Substitutions in a nanobody against a bacterial Roadblock/LC7 protein

The starting design was a 120-residue nanobody that sat against a bacterial Roadblock/LC7 family protein, using all three CDRs and part of its framework. Nothing was measured here: every structure and outcome is a computed prediction.

Target sequence: MSLDKGLQKVMSEVPGCIACGYVDMVSGMNLGVKTVESHPAEVIELVAAATAEMFQGQTISMIERLFKKARGVKDDGSHFINEIIFTSGNLIHVMLRGKKHTEHALVVVCPTSTNLGMALSKARLVLESVENSL

Starting nanobody: QVQLQESGGGLVQPGGSLRLSCAASGFDFSKNVMYWVRQAPEKGLEWVSTIKGDGKSKYYKDSVKGRFTVSRDNAKNTLYLQMNSLKPEDAAQYYCAAYHRGGGGRNDYRGQGTQVTVSS

Predicted structure:
Amino acid sequence: MSLDKGLQKVMSEVPGCIACGYVDMVSGMNLGVKTVESHPAEVIELVAAATAEMFQGQTISMIERLFKKARGVKDDGSHFINEIIFTSGNLIHVMLRGKKHTEHALVVVCPTSTNLGMALSKARLVLESVENSL
Amino acid sequence: QVQLQESGGGLVQPGGSLRLSCAASGFDFSKNVMYWVRQAPEKGLEWVSTIKGDGKSKYYKDSVKGRFTVSRDNAKNTLYLQMNSLKPEDAAQYYCAAYHRGGGGRNDYRGQGTQVTVSS
Repeated sequence: MSLDKGLQKVMSEVPGCIACGYVDMVSGMNLGVKTVESHPAEVIELVAAATAEMFQGQTISMIERLFKKARGVKDDGSHFINEIIFTSGNLIHVMLRGKKHTEHALVVVCPTSTNLGMALSKARLVLESVENSL
Repeated sequence: QVQLQESGGGLVQPGGSLRLSCAASGFDFSKNVMYWVRQAPEKGLEWVSTIKGDGKSKYYKDSVKGRFTVSRDNAKNTLYLQMNSLKPEDAAQYYCAAYHRGGGGRNDYRGQGTQVTVSS
């Protein structure tokens, strides 16, 4: 239906989710964001840019091209990284590349007290709903 | 050298319409995903719309869905944004943008922008 409703579904279905976003990794921009707490717009924009950089920034893209060239593989524009999971401070970040829209990523943020396996499982299940809400 | 030049902005009343154009040169326009973004005074850059190279896949920020239509003419290397039912919150500097690499770069290519003002 709408991306806002898709992201609301993420907030309700992923345990402990305090923020989520849907990022266009080509531009490094948010297509939509939901958070429990308000944040300065600059911070939200930087998180989206960081997501795009981690998945397919200059360094990762260079490695992808060199690896494909070294193996004699045709450069089909595909990217190496499908999921990124890391902690920062008291937060867990789960970032999932879209299946339908591989240029997009769903970003989910939870406290470190959250059951990671459950959060990851639920985020994977809801990803399709978010992609379809676009 | 990549060049993007926006035009078509102006002053309209709430409920009015404007059609923005973006003339592109210096890159393979038809192979690039194109974006409309906007920036109001003292605010960050905000995504408005995306259109893929073939002109068929189009996406819009929720607040503009049903009011704005993005399109492109690949033969003329021109991007368009039809803005209907304009609201005061739509007032901003509008930019067309393209991103040459596989991501991580917000500012690869963007024009000078065109101002949209919606008087209350």

Numbering runs sequentially along each chain and follows no antibody scheme. The nanobody's Tyr35, in CDR1, hydrogen bonded to target Asp24, while its Tyr99 and Arg106, in CDR3, covered the target loop from Val26 to Gly28. Framework Val37 and Trp47 rested on the target strand residues Met29 and Leu31, and framework Asp62 held the target's N-terminal backbone. In CDR2, Lys52 formed a salt bridge with target Glu103, and Tyr59 lay against target His101 and Leu134. Each variant carried substitutions in the nanobody and was compared with the baseline, the best design up to that point.

With Lys52 to Trp and Tyr59 to Ile, predicted affinity fell far below that of the starting design, which remained the baseline. The variant could not be placed reliably on the target. Tryptophan cannot replace lysine's charge beside target Glu103, and isoleucine lacks the ring that lay against target His101, so either loss could have been responsible.

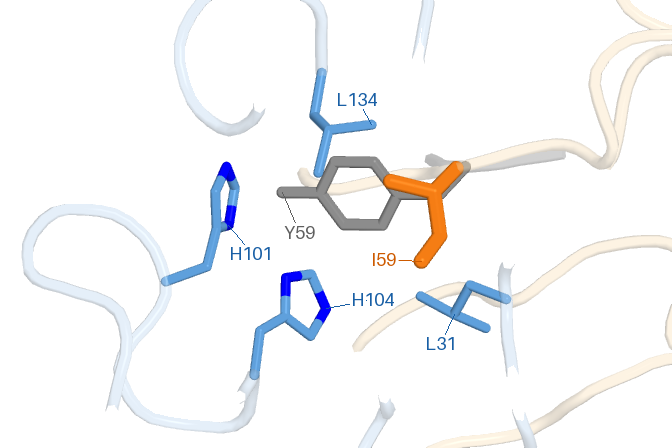
Nanobody Tyr59 to Ile, with the old side chain in gray, the new one in orange, and target Leu31, His101, His104 and Leu134 in blue. Each close-up shows one of several predicted models, with close polar atoms joined by dashes; the description keeps to bonds found in a majority of the models.

Owing to Gly102 to Asp, in CDR3, the modelled complex strengthened, and this variant became the baseline. The glycine had only grazed the target. The aspartate formed a salt bridge with target Arg65, leaned on Ser61 and made a main-chain hydrogen bond with Gln58, all in a helical stretch of the target. Nanobody Gly105 also gained a backbone hydrogen bond to target Val26, and nanobody Arg106 a salt bridge to target Glu53, suggesting that the new charge helped seat the whole loop.

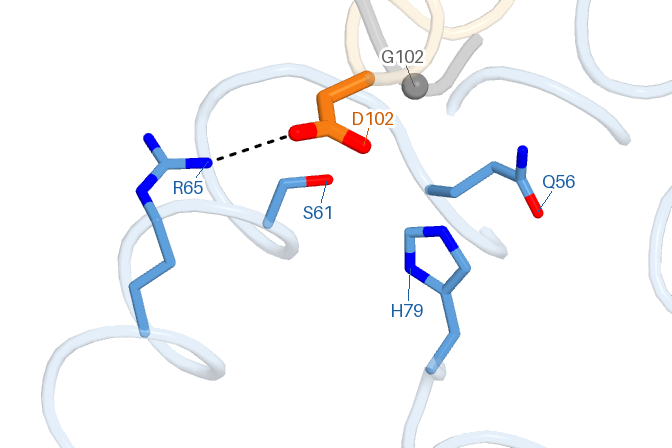
Nanobody Gly102 to Asp, with target Gln56, Ser61, Arg65 and His79.

The variant with Lys52 to Arg and Tyr99 to Phe showed diminished predicted binding and was set aside. Arginine kept the salt bridge to target Glu103. Phenylalanine stayed against target Val26 and Ser27 but lost the tyrosine's contact with target Met29. That loss may have mattered, although the two substitutions could not be separated here.

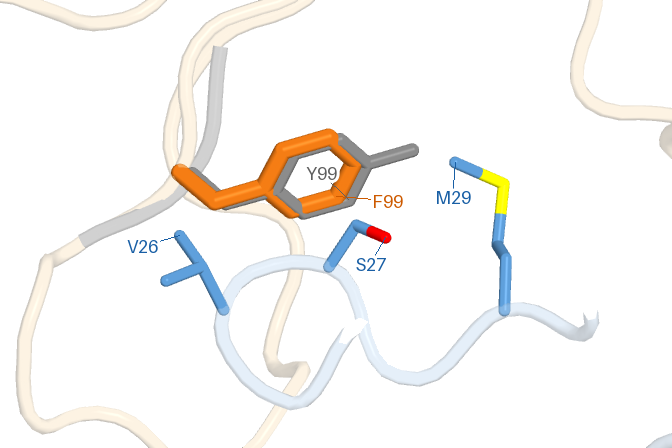
Nanobody Tyr99 to Phe, with target Val26, Ser27 and Met29.

The variant with Lys52 to Arg alone was one to drop, since it was predicted to bind worse than the baseline. The salt bridge to target Glu103 persisted, and nanobody Tyr59 even gained a hydrogen bond to target His101, so the contacts did not explain the decline.

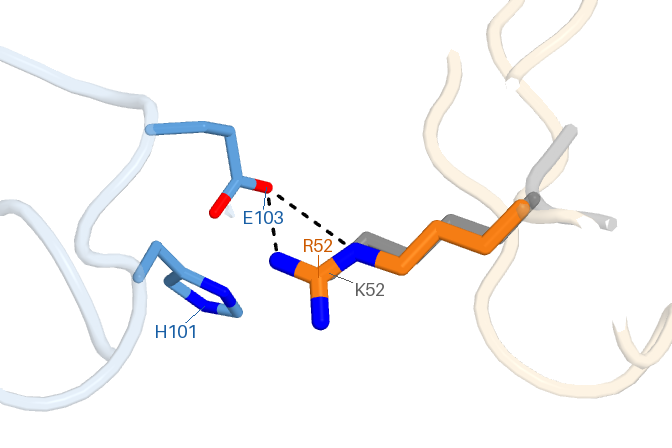
Nanobody Lys52 to Arg, with target His101 and Glu103.

Following Val33 to Asn together with Lys52 to Arg, predicted affinity increased, and both were carried forward. Val33, in CDR1, had made no lasting contact, whereas asparagine hydrogen bonded to target Glu103, the same residue that paired with the arginine. Since arginine alone had been unfavorable, Asn33 made the difference in this background, plausibly by giving the carboxylate a polar neighbor in place of a hydrophobic one.

The pose also shifted. Nanobody Tyr35 reached target Met29, and nanobody Tyr59 hydrogen bonded to target His101 and met target His104. In exchange, nanobody Asp102 let go of target Ser61 and Arg65, and nanobody Gly105 lost its bond to target Val26.

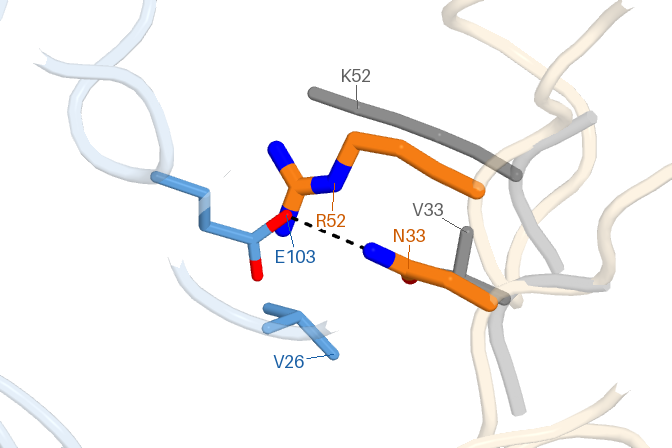
Nanobody Val33 to Asn and Lys52 to Arg, with target Val26 and Glu103.

Owing to Tyr35 to Leu and Tyr59 to Ser, the modelled complex weakened greatly, and the baseline stood. No dependable binding mode emerged. Each tyrosine had combined broad ring contact with a hydrogen bond, Tyr35 to target Asp24 and Tyr59 to target His101. Leucine has no hydroxyl and serine has little reach, so both sites may have suffered.

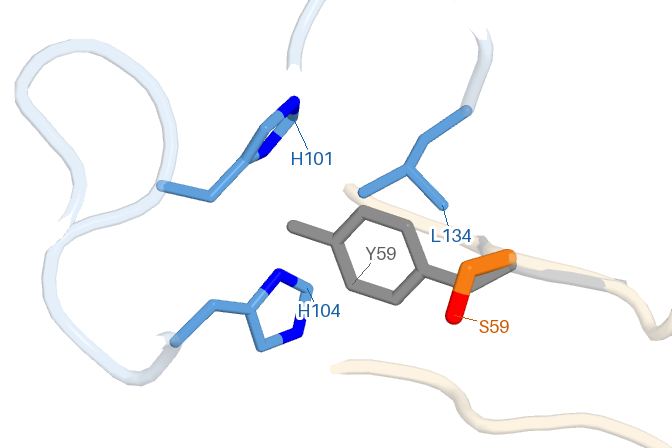
Nanobody Tyr59 to Ser, with the variant superposed on the earlier design's pose beside target His101, His104 and Leu134.

In the Gly105 to Ile variant, predicted binding was essentially preserved, and the substitution was not adopted. Isoleucine settled against target Gln58, which the glycine had only brushed, and nanobody Arg101 gained a hydrogen bond to the backbone of target Met25. These added contacts brought no evident benefit.

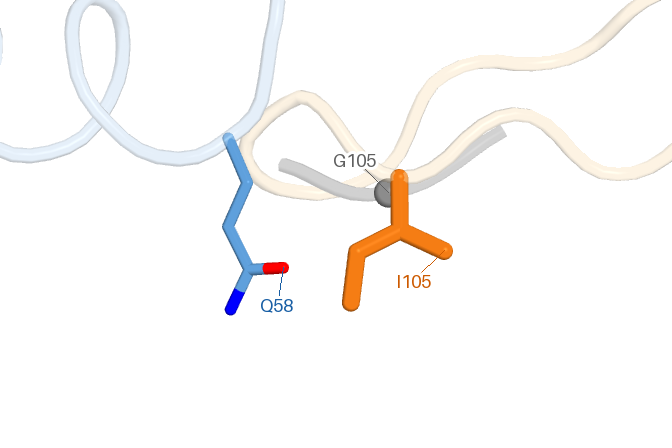
Nanobody Gly105 to Ile, with target Gln58.

The variant with Tyr99 to Leu and Arg101 to Trp was discarded, with far worse predicted binding. The tryptophan looked well accommodated: in place of arginine's hydrogen bond to the backbone of target Gln56, it lay against target Ala49, Ala52 and Glu53, hydrogen bonded to that glutamate and made a main-chain bond with target Val26. However, leucine lost the tyrosine's contact with target Val26, and nanobody Val37 came away from target Met29. The new contacts may have come at the expense of more important central packing.

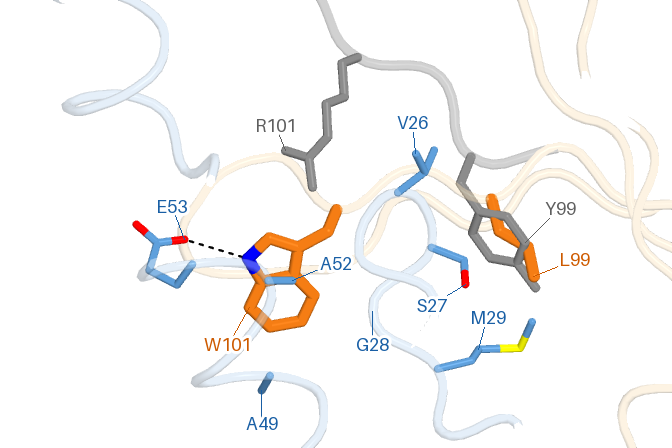
Nanobody Tyr99 to Leu and Arg101 to Trp, with the old binder superposed on the new pose beside target Val26 through Met29, Ala49, Ala52 and Glu53.

After Tyr99 to Phe and Arg101 to Glu, predicted affinity decreased, and neither was kept. This time phenylalanine retained the tyrosine's contacts with target Val26, Ser27 and Met29, while glutamate lost the backbone hydrogen bond to target Gln56 and scarcely reached it. A carboxylate cannot donate to a carbonyl as arginine can, which offers one explanation, but a cost from the missing tyrosine hydroxyl could not be excluded.

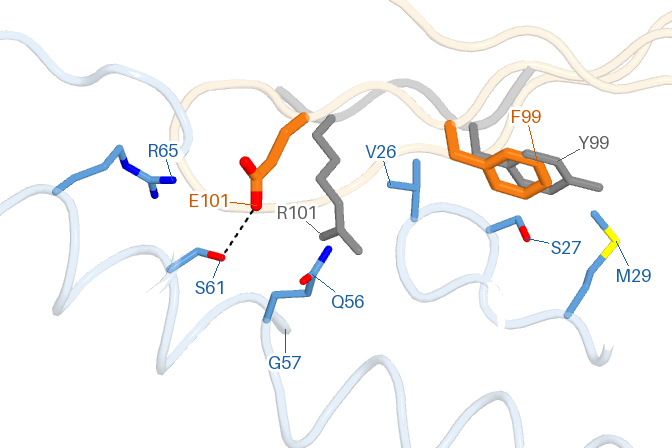
Nanobody Tyr99 to Phe and Arg101 to Glu, with target Val26, Ser27, Met29, Gln56, Gly57, Ser61 and Arg65.

With Gly103 to Asn, the modelled complex stayed about as strong as before, and glycine was retained. It had made only glancing contact with target Gln58 and Arg65. The asparagine hydrogen bonded to target Gln58 through its backbone, so its side chain apparently added little.

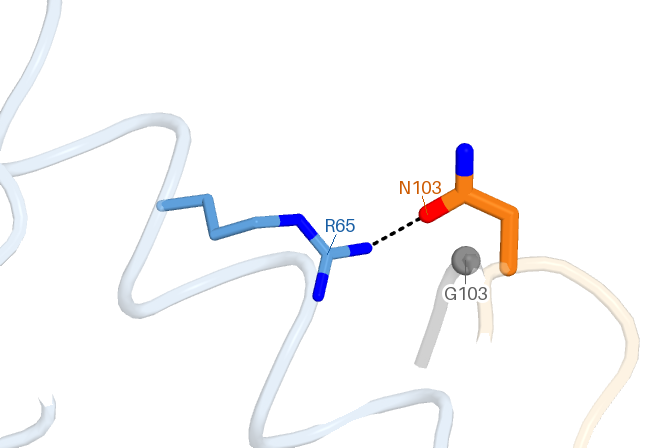
Nanobody Gly103 to Asn, with target Arg65.

The variant with Ser57 to Arg and His100 to Gln showed enhanced predicted binding and became the baseline. Ser57, in CDR2, had made no consistent contact. Arginine stretched along the target loop at Lys100 and His101, hydrogen bonding to the lysine's backbone and to the histidine, although nanobody Arg106 lost a bond to the backbone of target Ser27. Nanobody position 100 had no stable contact before or after. The arginine's reach was thus the likelier source of the gain, but neither substitution was tested alone.

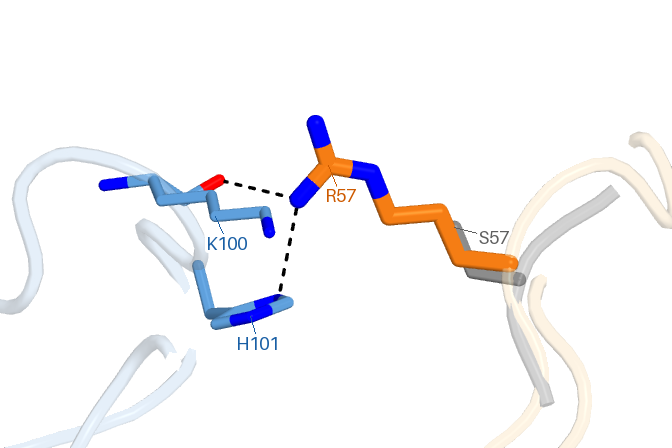
Nanobody Ser57 to Arg, with target Lys100 and His101.

The Asn33 to Ser variant was dropped, being predicted to bind worse. The hydrogen bond to target Glu103 disappeared, presumably because serine was too short, and nanobody Arg57 no longer rested against target His101. In CDR3, Arg101 gained a salt bridge to target Glu53 and Arg106 recovered its bond to target Ser27, but these apparently did not compensate.

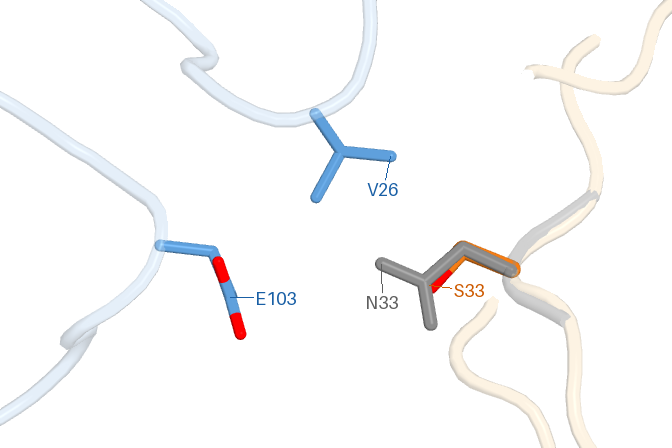
Nanobody Asn33 to Ser, with target Val26 and Glu103.

Following Arg52 to Leu and Arg106 to Tyr, predicted affinity decreased sharply, leaving the baseline unchanged. The variant's position on the target was uncertain. The arginines had formed salt bridges with target Glu103 and Glu53, respectively, and neutral replacements probably deprived both CDR2 and CDR3 of an electrostatic anchor.

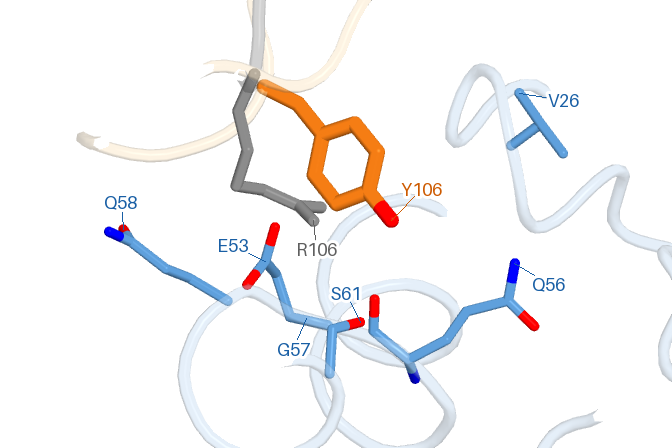
Nanobody Arg106 to Tyr, with the variant superposed on the earlier design's pose beside target Val26, Glu53, Gln56, Gly57, Gln58 and Ser61.

Owing to Tyr35 to Leu and Arg106 to Ile, the modelled complex became much weaker, and the pair was rejected. There was no trustworthy structure from which to read new contacts. These aliphatic side chains could supply neither the hydrogen bond to target Asp24 nor the salt bridge to target Glu53, which suggests that hydrophobic bulk was a poor exchange for polar partners at these acids.

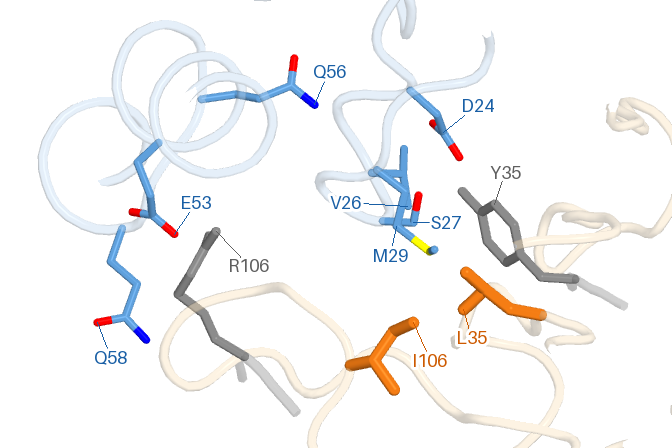
Nanobody Tyr35 to Leu and Arg106 to Ile, with target Asp24, Val26, Ser27, Met29, Glu53, Gln56 and Gln58.

In the variant with Tyr59 to Ala and Gly103 to Asp, predicted binding was greatly diminished, and the baseline held. Again the nanobody found no well-defined seat. Alanine removed the ring that met target His101 and His104. Nanobody position 103 had only skimmed target Arg65 and had earlier tolerated asparagine, so the tyrosine was the stronger suspect, though the added negative charge could have contributed.

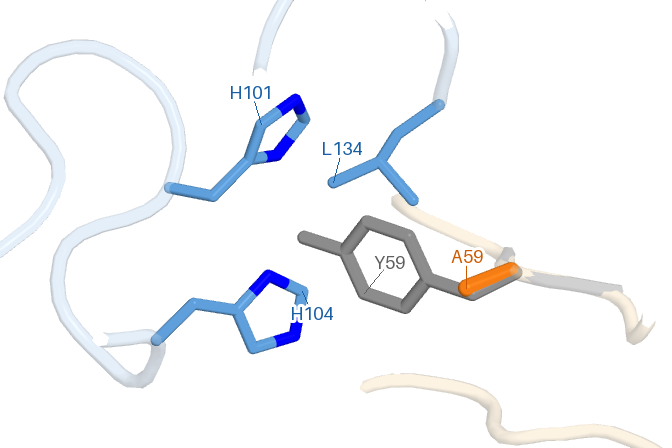
Nanobody Tyr59 to Ala, with the variant superposed on the earlier design's pose beside target His101, His104 and Leu134.

The variant with Tyr59 to Ile alone was not kept, as it was expected to bind worse. Isoleucine made only faint contact with target Leu31, His101, His104 and Leu134, and the tyrosine's hydrogen bond was gone. Nanobody Asn33 and Arg52 also lost their hold on target Glu103. The tyrosine therefore seemed both to engage the histidines and to keep the neighboring polar contacts in register.

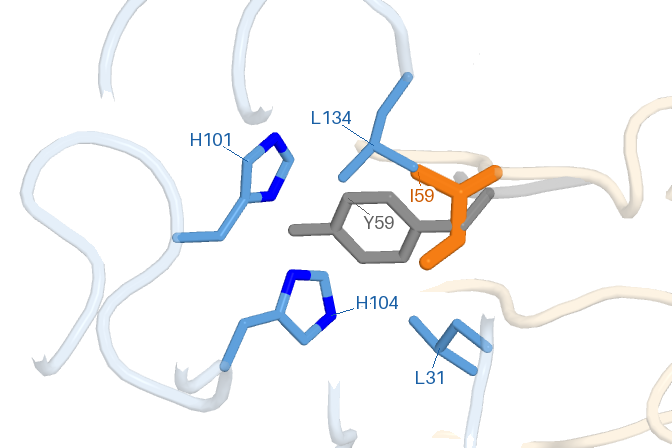
Nanobody Tyr59 to Ile, with target Leu31, His101, His104 and Leu134.

The best design overall carried Val33 to Asn, Lys52 to Arg, Ser57 to Arg, His100 to Gln and Gly102 to Asp. It was predicted to bind far better than the starting nanobody, with a confidently modelled interface.

Final nanobody: QVQLQESGGGLVQPGGSLRLSCAASGFDFSKNNMYWVRQAPEKGLEWVSTIRGDGKRKYYKDSVKGRFTVSRDNAKNTLYLQMNSLKPEDAAQYYCAAYQRDGGGRNDYRGQGTQVTVSS

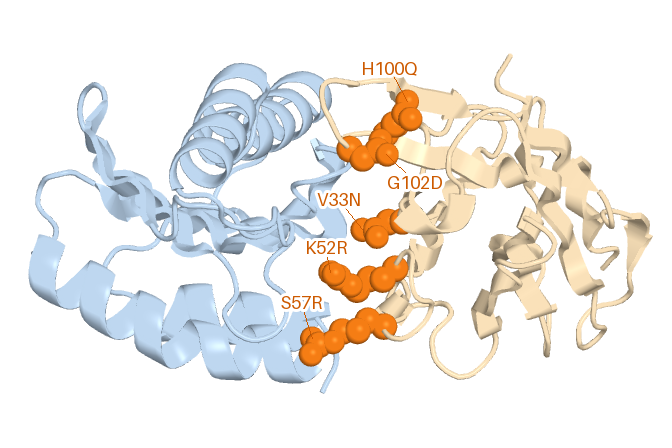
The whole final complex, with the target in pale blue, the nanobody in pale orange and the side chains that differ from the start as orange spheres.

The predictions favored a binder that covered the target from Asp24 to Leu31 with aromatic and hydrophobic side chains, here Tyr35, Val37, Trp47 and Tyr99, with Tyr35 also hydrogen bonding to the aspartate. Around the target's Lys100 to His104, they favored tyrosine at nanobody position 59 against the histidines, Asn33 together with Arg52 at the glutamate, and probably a long hydrogen bond donor such as Arg57. Nanobody Arg106 supplied a positive charge for target Glu53, while nanobody Asp62, Lys65 and Arg101 bonded to the target's backbone. Aspartate at nanobody position 102 helped when introduced, although its salt bridge did not survive the shift in pose.

The predictions disfavored isoleucine at nanobody position 59, serine in place of Asn33, and Arg52 without that asparagine. Every paired substitution that removed a tyrosine at nanobody position 35, 59 or 99, or a positive charge at 52, 101 or 106, also fared worse, though the individual costs were unresolved. Larger neutral side chains at nanobody positions 103 and 105 offered no clear gain. On the whole, the predictions favored keeping the aromatic contacts intact and adding polar side chains long enough to reach partners around them.